Q: The target is a plasmid stabilization protein from Verrucomicrobiaceae: MKVHDVVWTLAVEADVQAIYEDYEQREEGAGDVFYADLLNCVQLLARHPLLGSSLKNRRLRRVLVYNRHFGLFYVPESRGVVLHALIDLRRDPEMLARRLRDL

The starting nanobody, numbered sequentially along its chain, is: EVQLVESGGGLVQAGGSLRLSCAASGSISDTSLSRWYRQAPGKQRELVASIIFGTYAKYVDSVKGRFTISRDNAENTLYLQMNSLKPEDTAVYYCWDKRFDGGLTDYWGQGTQVTVSS

Backbone model:
Amino acid sequence: MKVHDVVWTLAVEADVQAIYEDYEQREEGAGDVFYADLLNCVQLLARHPLLGSSLKNRRLRRVLVYNRHFGLFYVPESRGVVLHALIDLRRDPEMLARRLRDL
Amino acid sequence: EVQLVESGGGLVQAGGSLRLSCAASGSISDTSLSRWYRQAPGKQRELVASIIFGTYAKYVDSVKGRFTISRDNAENTLYLQMNSLKPEDTAVYYCWDKRFDGGLTDYWGQGTQVTVSS
Repeated sequence: MKVHDVVWTLAVEADVQAIYEDYEQREEGAGDVFYADLLNCVQLLARHPLLGSSLKNRRLRRVLVYNRHFGLFYVPESRGVVLHALIDLRRDPEMLARRLRDL
Repeated sequence: EVQLVESGGGLVQAGGSLRLSCAASGSISDTSLSRWYRQAPGKQRELVASIIFGTYAKYVDSVKGRFTISRDNAENTLYLQMNSLKPEDTAVYYCWDKRFDGGLTDYWGQGTQVTVSS
């Protein structure tokens, strides 16, 4: 079974940090639960780069993370996947669209 | 296989300071979640501090303001600066690292003794 490279962009790292901090501020340990779920999802993407749904007219793909609360946006490449953003799908659709436009 | 090696423990008088180090073999990932735990004689191991992406740090209430966790990715080393030490800080301190290297894996150090005399 081939395991593909995973590239974490600075943008997605900032997203993860912000979400982790928010969960930990609400309840000690909640960030760890989120983080473990995220890493399991990334492990699946490393083995199955085309698992996510394609976004219309773009190479960008999305998988759902942590009870479908977040969209992990990434681009599959020949040697792996590049993780670009982790966005709360329950937030303002215009804010979401703005983040995706910058990708 | 990743190996974690702690150093910097020892005997210190109350009010003193120590700096613990945890050197990791192999490449360090910016996605590493790192922690210090401690275990006093006859007690369960407890979380002391954690850090993610080298920037977000959390502490147990009893050490807030006195201890600082940090990570030097270039040196592949995790630190715990311990100031204003108290006898109740006496314990074996363990570093812990969770790494993404194709899977989710926890690594533990062997521990370093910290003894704070009154």

All structures and effects of substitutions here are computed, not measured.

What happens when the binder's isoleucine 52, in CDR2, changes to leucine?

A: Predicted binding is stronger. Both side chains rest against the target's Tyr20 and Tyr35, so the partners stay the same. Leucine branches farther from the backbone, which may fit these rings better. This mutant becomes the parent.

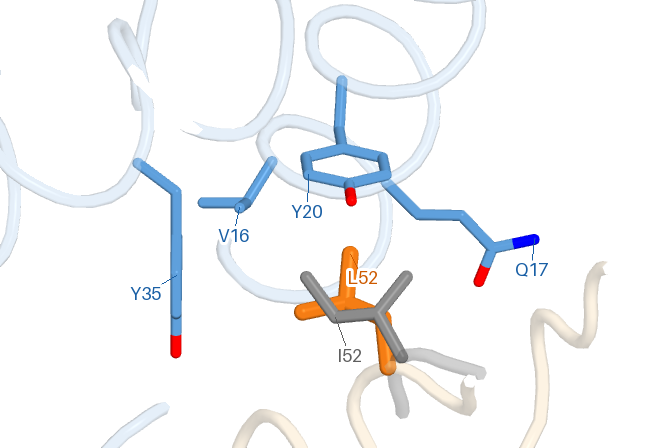
Isoleucine 52 to leucine, with the old side chain gray, the new one orange, and the target's Val16, Gln17, Tyr20 and Tyr35 blue. Only one of the repeated predictions is pictured each time, with dashes for its possible hydrogen bonds; the description keeps to bonds found in a majority of the models.

Q: What about threonine 31 to glutamate, in CDR1?

A: Computed binding goes down. Thr31 has no consistent target contact in this parent, and the mutant cannot be placed reliably, so contacts offer no explanation. Threonine stays.

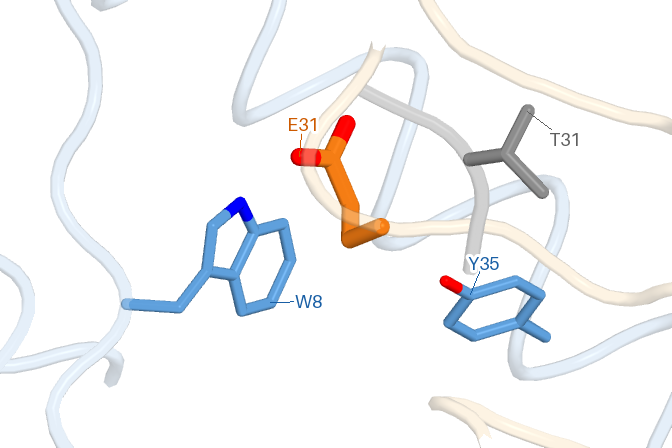
Threonine 31 to glutamate, overlaid on the parent's pose, with the target's Trp8 and Tyr35.

Q: And leucine 104 to valine, in CDR3?

A: Predicted affinity increases. Leu104 lies against the target's Leu39. Valine keeps that hydrophobic contact and also meets the target's Gln43, forming a backbone hydrogen bond with it. The shorter side chain may let the loop settle closer. Elsewhere, the binder's Lys58 gains packing against the target's Glu24. Val104 joins Leu52 in the parent.

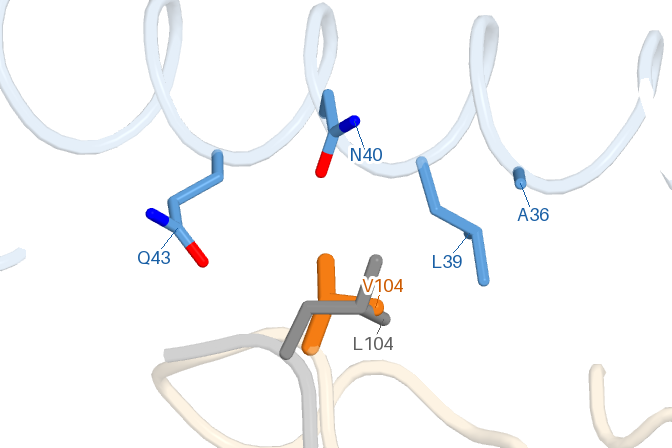
Leucine 104 to valine, beside the target's Ala36, Leu39, Asn40 and Gln43.

Q: How does leucine 52 to aspartate fare?

A: It is predicted to impair binding severely. Aspartate leaves the target's Tyr20 and Tyr35 and only grazes Gln17. The binder shifts, and its Thr55 loses a hydrogen bond to that glutamine. A carboxylate is costly to strip of water, so it probably suits this aromatic surface poorly.

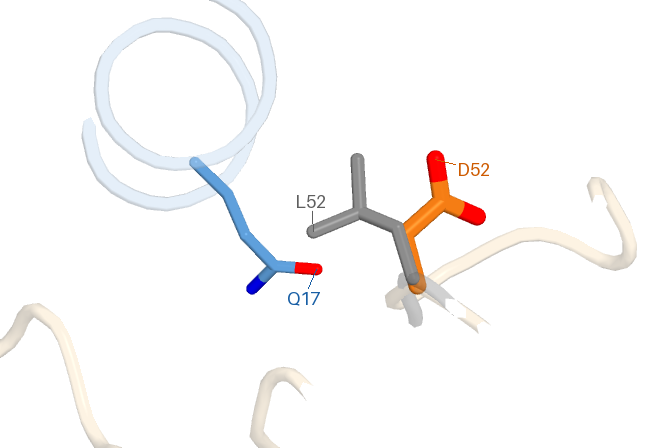
Leucine 52 to aspartate, with the parent overlaid on the new pose, near the target's Gln17.

Q: What does lysine 58 to asparagine do in CDR2?

A: Predicted binding is much weaker. Lys58 lies along the target's Glu24 and forms a salt bridge with it, whereas asparagine finds no lasting partner. Being shorter and neutral, it presumably lacks both the reach and the charge for this acidic patch.

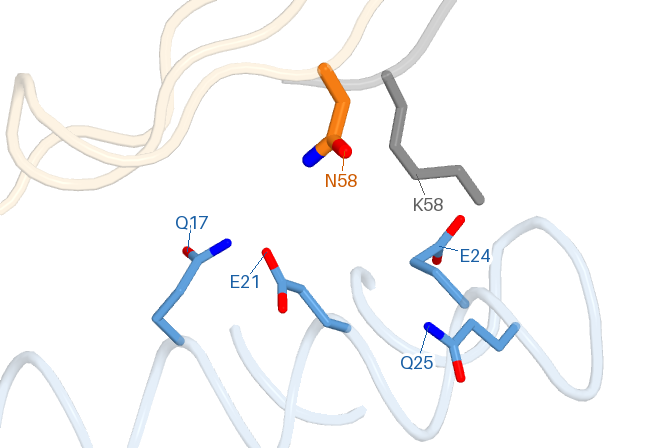
Lysine 58 to asparagine, with the target's Gln17, Glu21, Glu24 and Gln25.

Q: Suppose leucine 52 changes to tyrosine?

A: Computed binding goes down sharply. No dependable pose emerges to compare with leucine's packing on the target's Tyr20 and Tyr35. A large, rigid ring may simply be too bulky for that space.

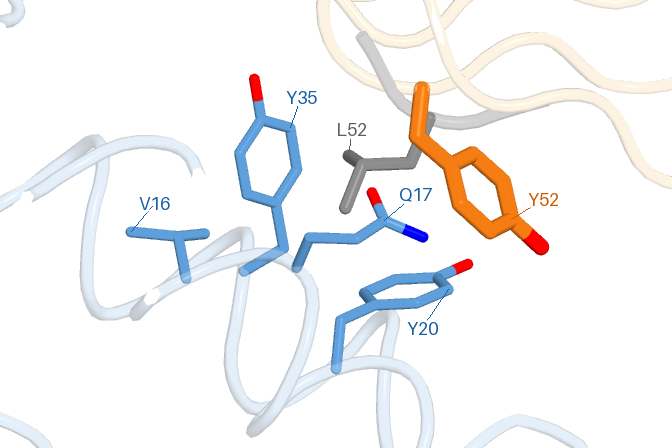
Leucine 52 to tyrosine, beside the target's Val16, Gln17, Tyr20 and Tyr35.

Q: What follows from phenylalanine 53 to asparagine, also in CDR2?

A: Predicted affinity decreases. The phenyl ring covers the target's Glu13, Val16 and Tyr35, while asparagine just brushes Glu13. The likely cost is the loss of a broad nonpolar contact, which a small amide cannot supply.

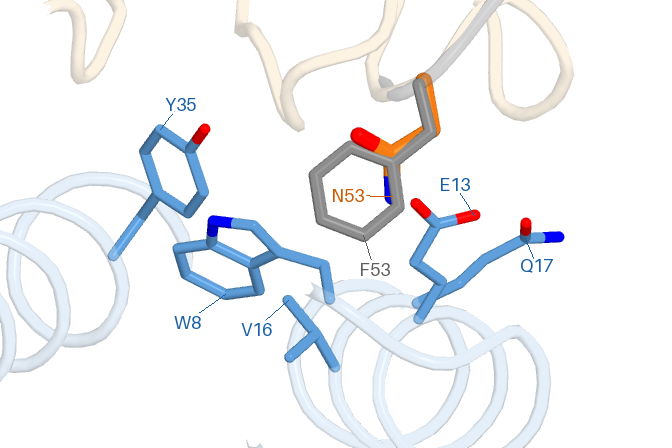
Phenylalanine 53 to asparagine, with the target's Trp8, Glu13, Val16, Gln17 and Tyr35.

Q: How about leucine 52 to valine?

A: Predicted binding is far weaker. The mutant has no reliable pose, so any reason is tentative. Valine is hydrophobic but may be too short to span the target's Tyr20 and Tyr35. Together with isoleucine, aspartate and tyrosine, it suggests that size and shape matter here as well as polarity. Leu52 stays.

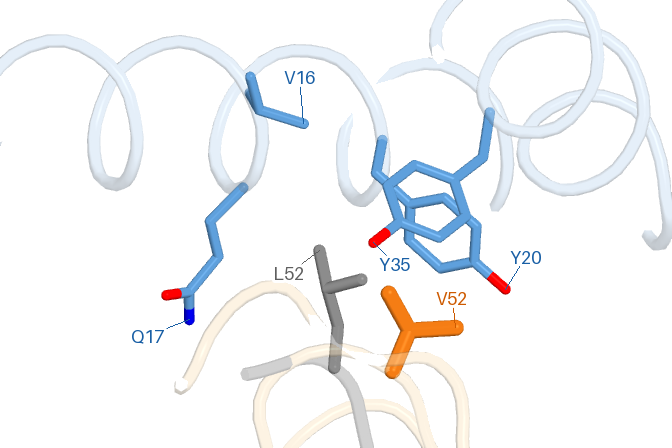
Leucine 52 to valine, near the target's Val16, Gln17, Tyr20 and Tyr35.

Q: What is the effect of glycine 102 to leucine, in CDR3?

A: The substitution is predicted to impair binding. Gly102 only skims the target's Val3, and leucine makes no stable contact. The binder's Phe100 also loses its packing on the target's Ala46, and Lys58 its packing on Glu24. Glycine may permit a loop shape that a side chain hinders.

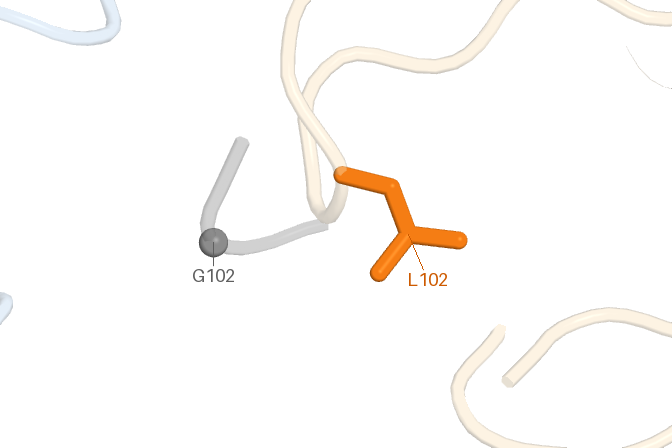
Glycine 102 to leucine, with the parent overlaid on the new pose and no target residue near enough to draw.

Q: And glycine 102 to isoleucine?

A: Predicted affinity decreases greatly. Isoleucine adds only a glancing touch on the target's Gln43 to the faint one on Val3, while the binder's Val104 loses its backbone hydrogen bond to Gln43. Branching next to the backbone restricts a loop more than leucine does, which could explain the larger penalty. The parent keeps Gly102.

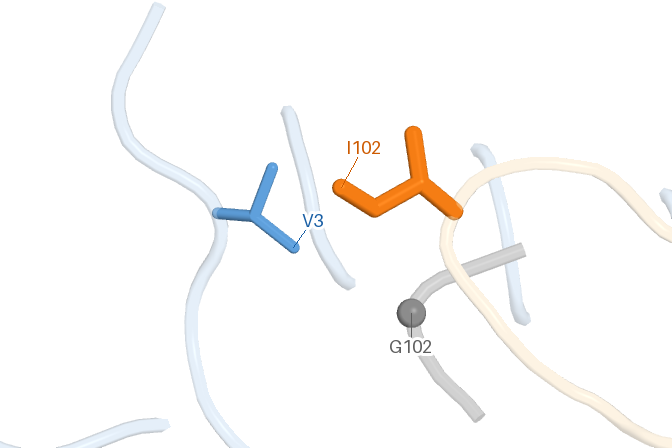
Glycine 102 to isoleucine, with the target's Val3.

Q: What comes of threonine 31 to valine?

A: Computed binding goes down. In the current parent, Thr31 sits against the target's Trp8 and Glu13 and makes a backbone hydrogen bond to Tyr35. Valine holds none of these, although the binder's Ser32 picks up a hydrogen bond to Tyr35. Since valine is nearly threonine's shape, the hydroxyl may help position the loop.

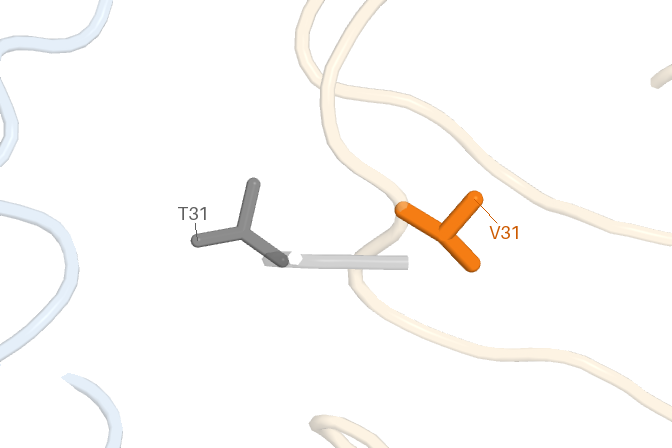
Threonine 31 to valine, with the parent overlaid on the new pose and no target residue within drawing range.

Q: And threonine 31 to tyrosine?

A: Predicted binding is weaker. Tyrosine retains the contact with the target's Trp8 and the backbone hydrogen bond to Tyr35, but not the contact with Glu13. The binder's Phe53 also comes away from Tyr35. The big ring perhaps disturbs its neighbors in a way that compact threonine does not.

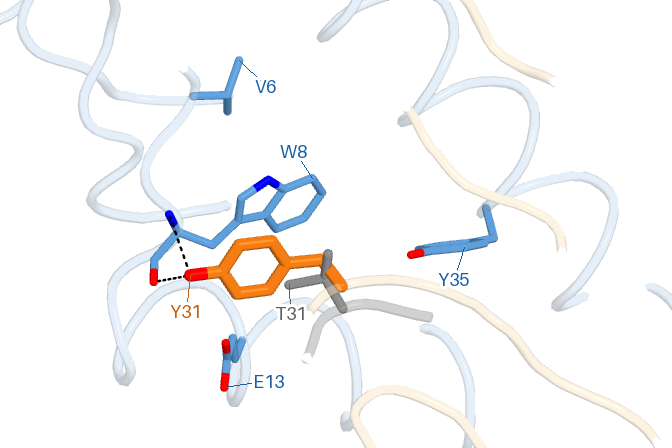
Threonine 31 to tyrosine, among the target's Val6, Trp8, Glu13 and Tyr35.

Q: What about lysine 98 to methionine, in CDR3?

A: Predicted affinity increases greatly. Lys98 touches the target's Leu39, and methionine lies against both Ala36 and Leu39. It offers a similarly long, flexible chain without the charge, which probably suits this nonpolar stretch of helix.

The pose shifts too. The binder's Ser32 and Arg35 gain hydrogen bonds to the target's Tyr35 and Tyr20, respectively, and its Phe53 reaches the target's Trp8. The binder's Thr31 leaves Trp8 and Glu13, and its Asp30 is no longer close to the like charge of Glu13. Any of these may contribute. Met98 is carried into the parent.

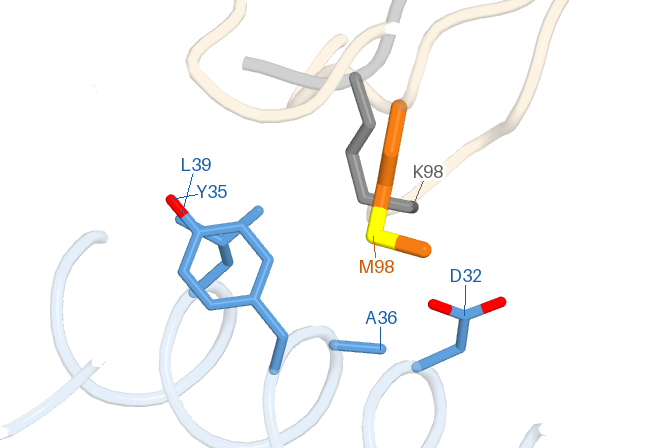
Lysine 98 to methionine, beside the target's Asp32, Tyr35, Ala36 and Leu39.

Q: How does tyrosine 56 to phenylalanine turn out, in CDR2?

A: It is predicted to impair binding. Either ring rests on the target's Gln17, so the contacts do not account for the difference. The hydroxyl may be useful in these polar surroundings, though no hydrogen bond is evident.

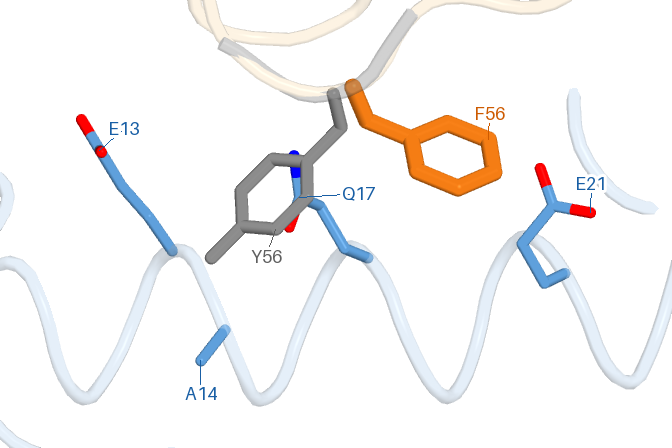
Tyrosine 56 to phenylalanine, with the target's Glu13, Ala14, Gln17 and Glu21.

Q: What does threonine 31 to glutamate do now that the parent has Val104 and Met98?

A: Computed binding goes down steeply. Thr31 has no persistent contact here, whereas glutamate meets the target's Trp8 and Leu39 and makes a backbone hydrogen bond to Tyr35. However, the binder's Ser32 loses its hydrogen bond to Tyr35, Leu52 leaves Tyr20, and Met98 leaves Leu39. New contacts at one position seem to come at the expense of more valuable ones elsewhere.

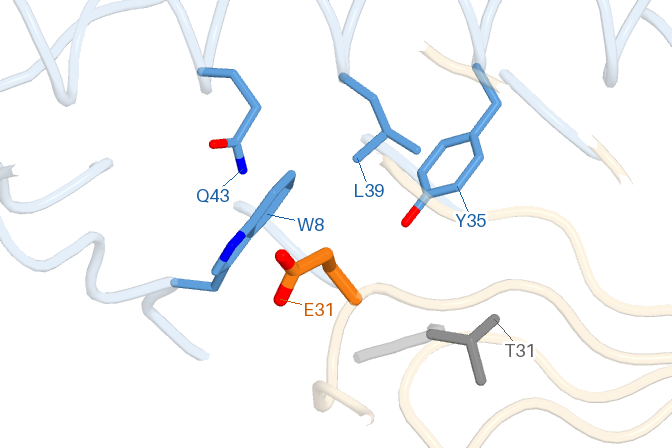
Threonine 31 to glutamate, with the parent overlaid on the new pose, near the target's Trp8, Tyr35, Leu39 and Gln43.

Q: What happens with phenylalanine 53 to tyrosine?

A: Predicted binding is much weaker. Phe53 now nestles among the target's Trp8, Glu13, Val16 and Tyr35, and the tyrosine mutant yields no trustworthy pose. There may be no room or partner for the hydroxyl. Like the asparagine result, this points to a preference for a nonpolar ring.

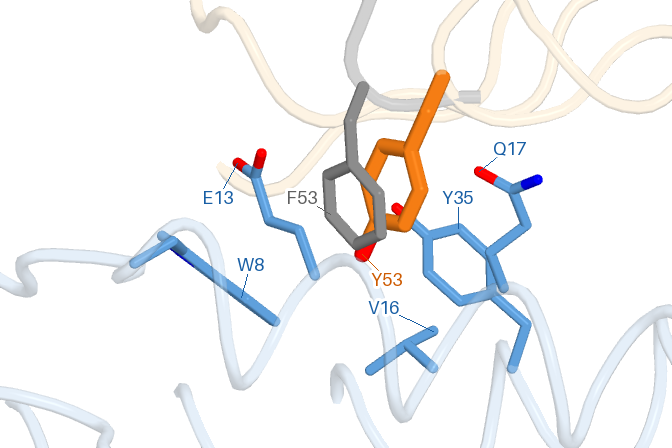
Phenylalanine 53 to tyrosine, among the target's Trp8, Glu13, Val16, Gln17 and Tyr35.

Q: And valine 104 back to leucine?

A: Predicted affinity decreases markedly. Val104 contacts the target's Ala36 and Leu39, while the leucine mutant's placement is uncertain. The direction agrees with the earlier comparison. Because Met98 now uses the same two target residues, the longer leucine may crowd it. Valine stays.

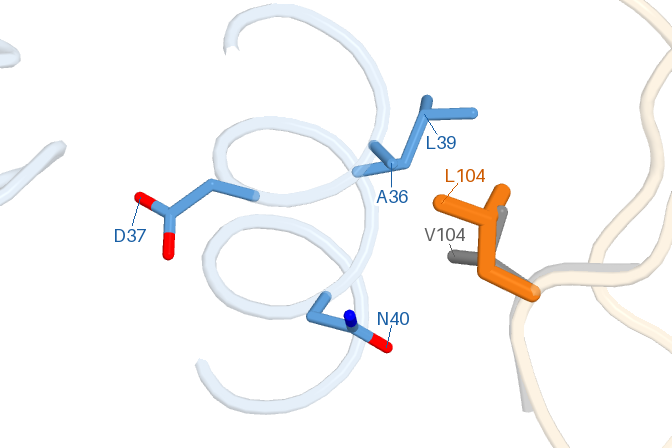
Valine 104 to leucine, overlaid on the parent's pose, with the target's Ala36, Asp37, Leu39 and Asn40.

Q: Which design is best overall?

A: It combines isoleucine 52 to leucine, lysine 98 to methionine and leucine 104 to valine. Its predicted binding is far stronger than the starting design's, and its interface is modelled with confidence.

Its sequence is: EVQLVESGGGLVQAGGSLRLSCAASGSISDTSLSRWYRQAPGKQRELVASILFGTYAKYVDSVKGRFTISRDNAENTLYLQMNSLKPEDTAVYYCWDMRFDGGVTDYWGQGTQVTVSS

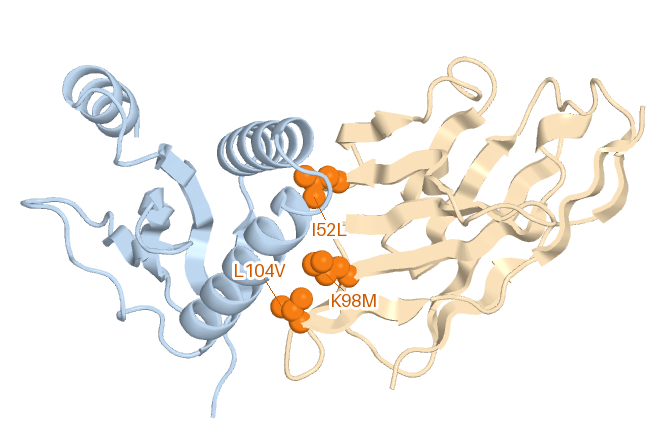
The final complex, with the target pale blue, the binder pale orange, and the substituted Leu52, Met98 and Val104 side chains as orange spheres.

Q: What does this target want from a binder?

A: The predictions favor closely fitted nonpolar side chains on two patches. On one, the binder's Leu52 meets the target's Gln17, Tyr20 and Tyr35, and its Phe53 covers Trp8, Glu13, Val16 and Tyr35. On the other, the target's Ala36 and Leu39 take a long, uncharged methionine at binder position 98 and a compact valine at 104.

Around them, the predictions favor a positive lysine at 58, which pairs with the target's Glu21 in the final design, and tyrosine at 56 against Gln17. The binder's Ser32, Leu33 and Arg35 also engage the target's tyrosines, Arg35 forms a salt bridge with Asp32, and Phe100 lies on Gln43, though no mutant tests these four.

The predictions argue against charge or a poor size match at 52, polar groups at 53, lysine at 98, leucine at 104, and removing the charge at 58 or the hydroxyl at 56. They also favor keeping Thr31 and Gly102, where every replacement tried fares worse even though neither holds the target directly in the final design.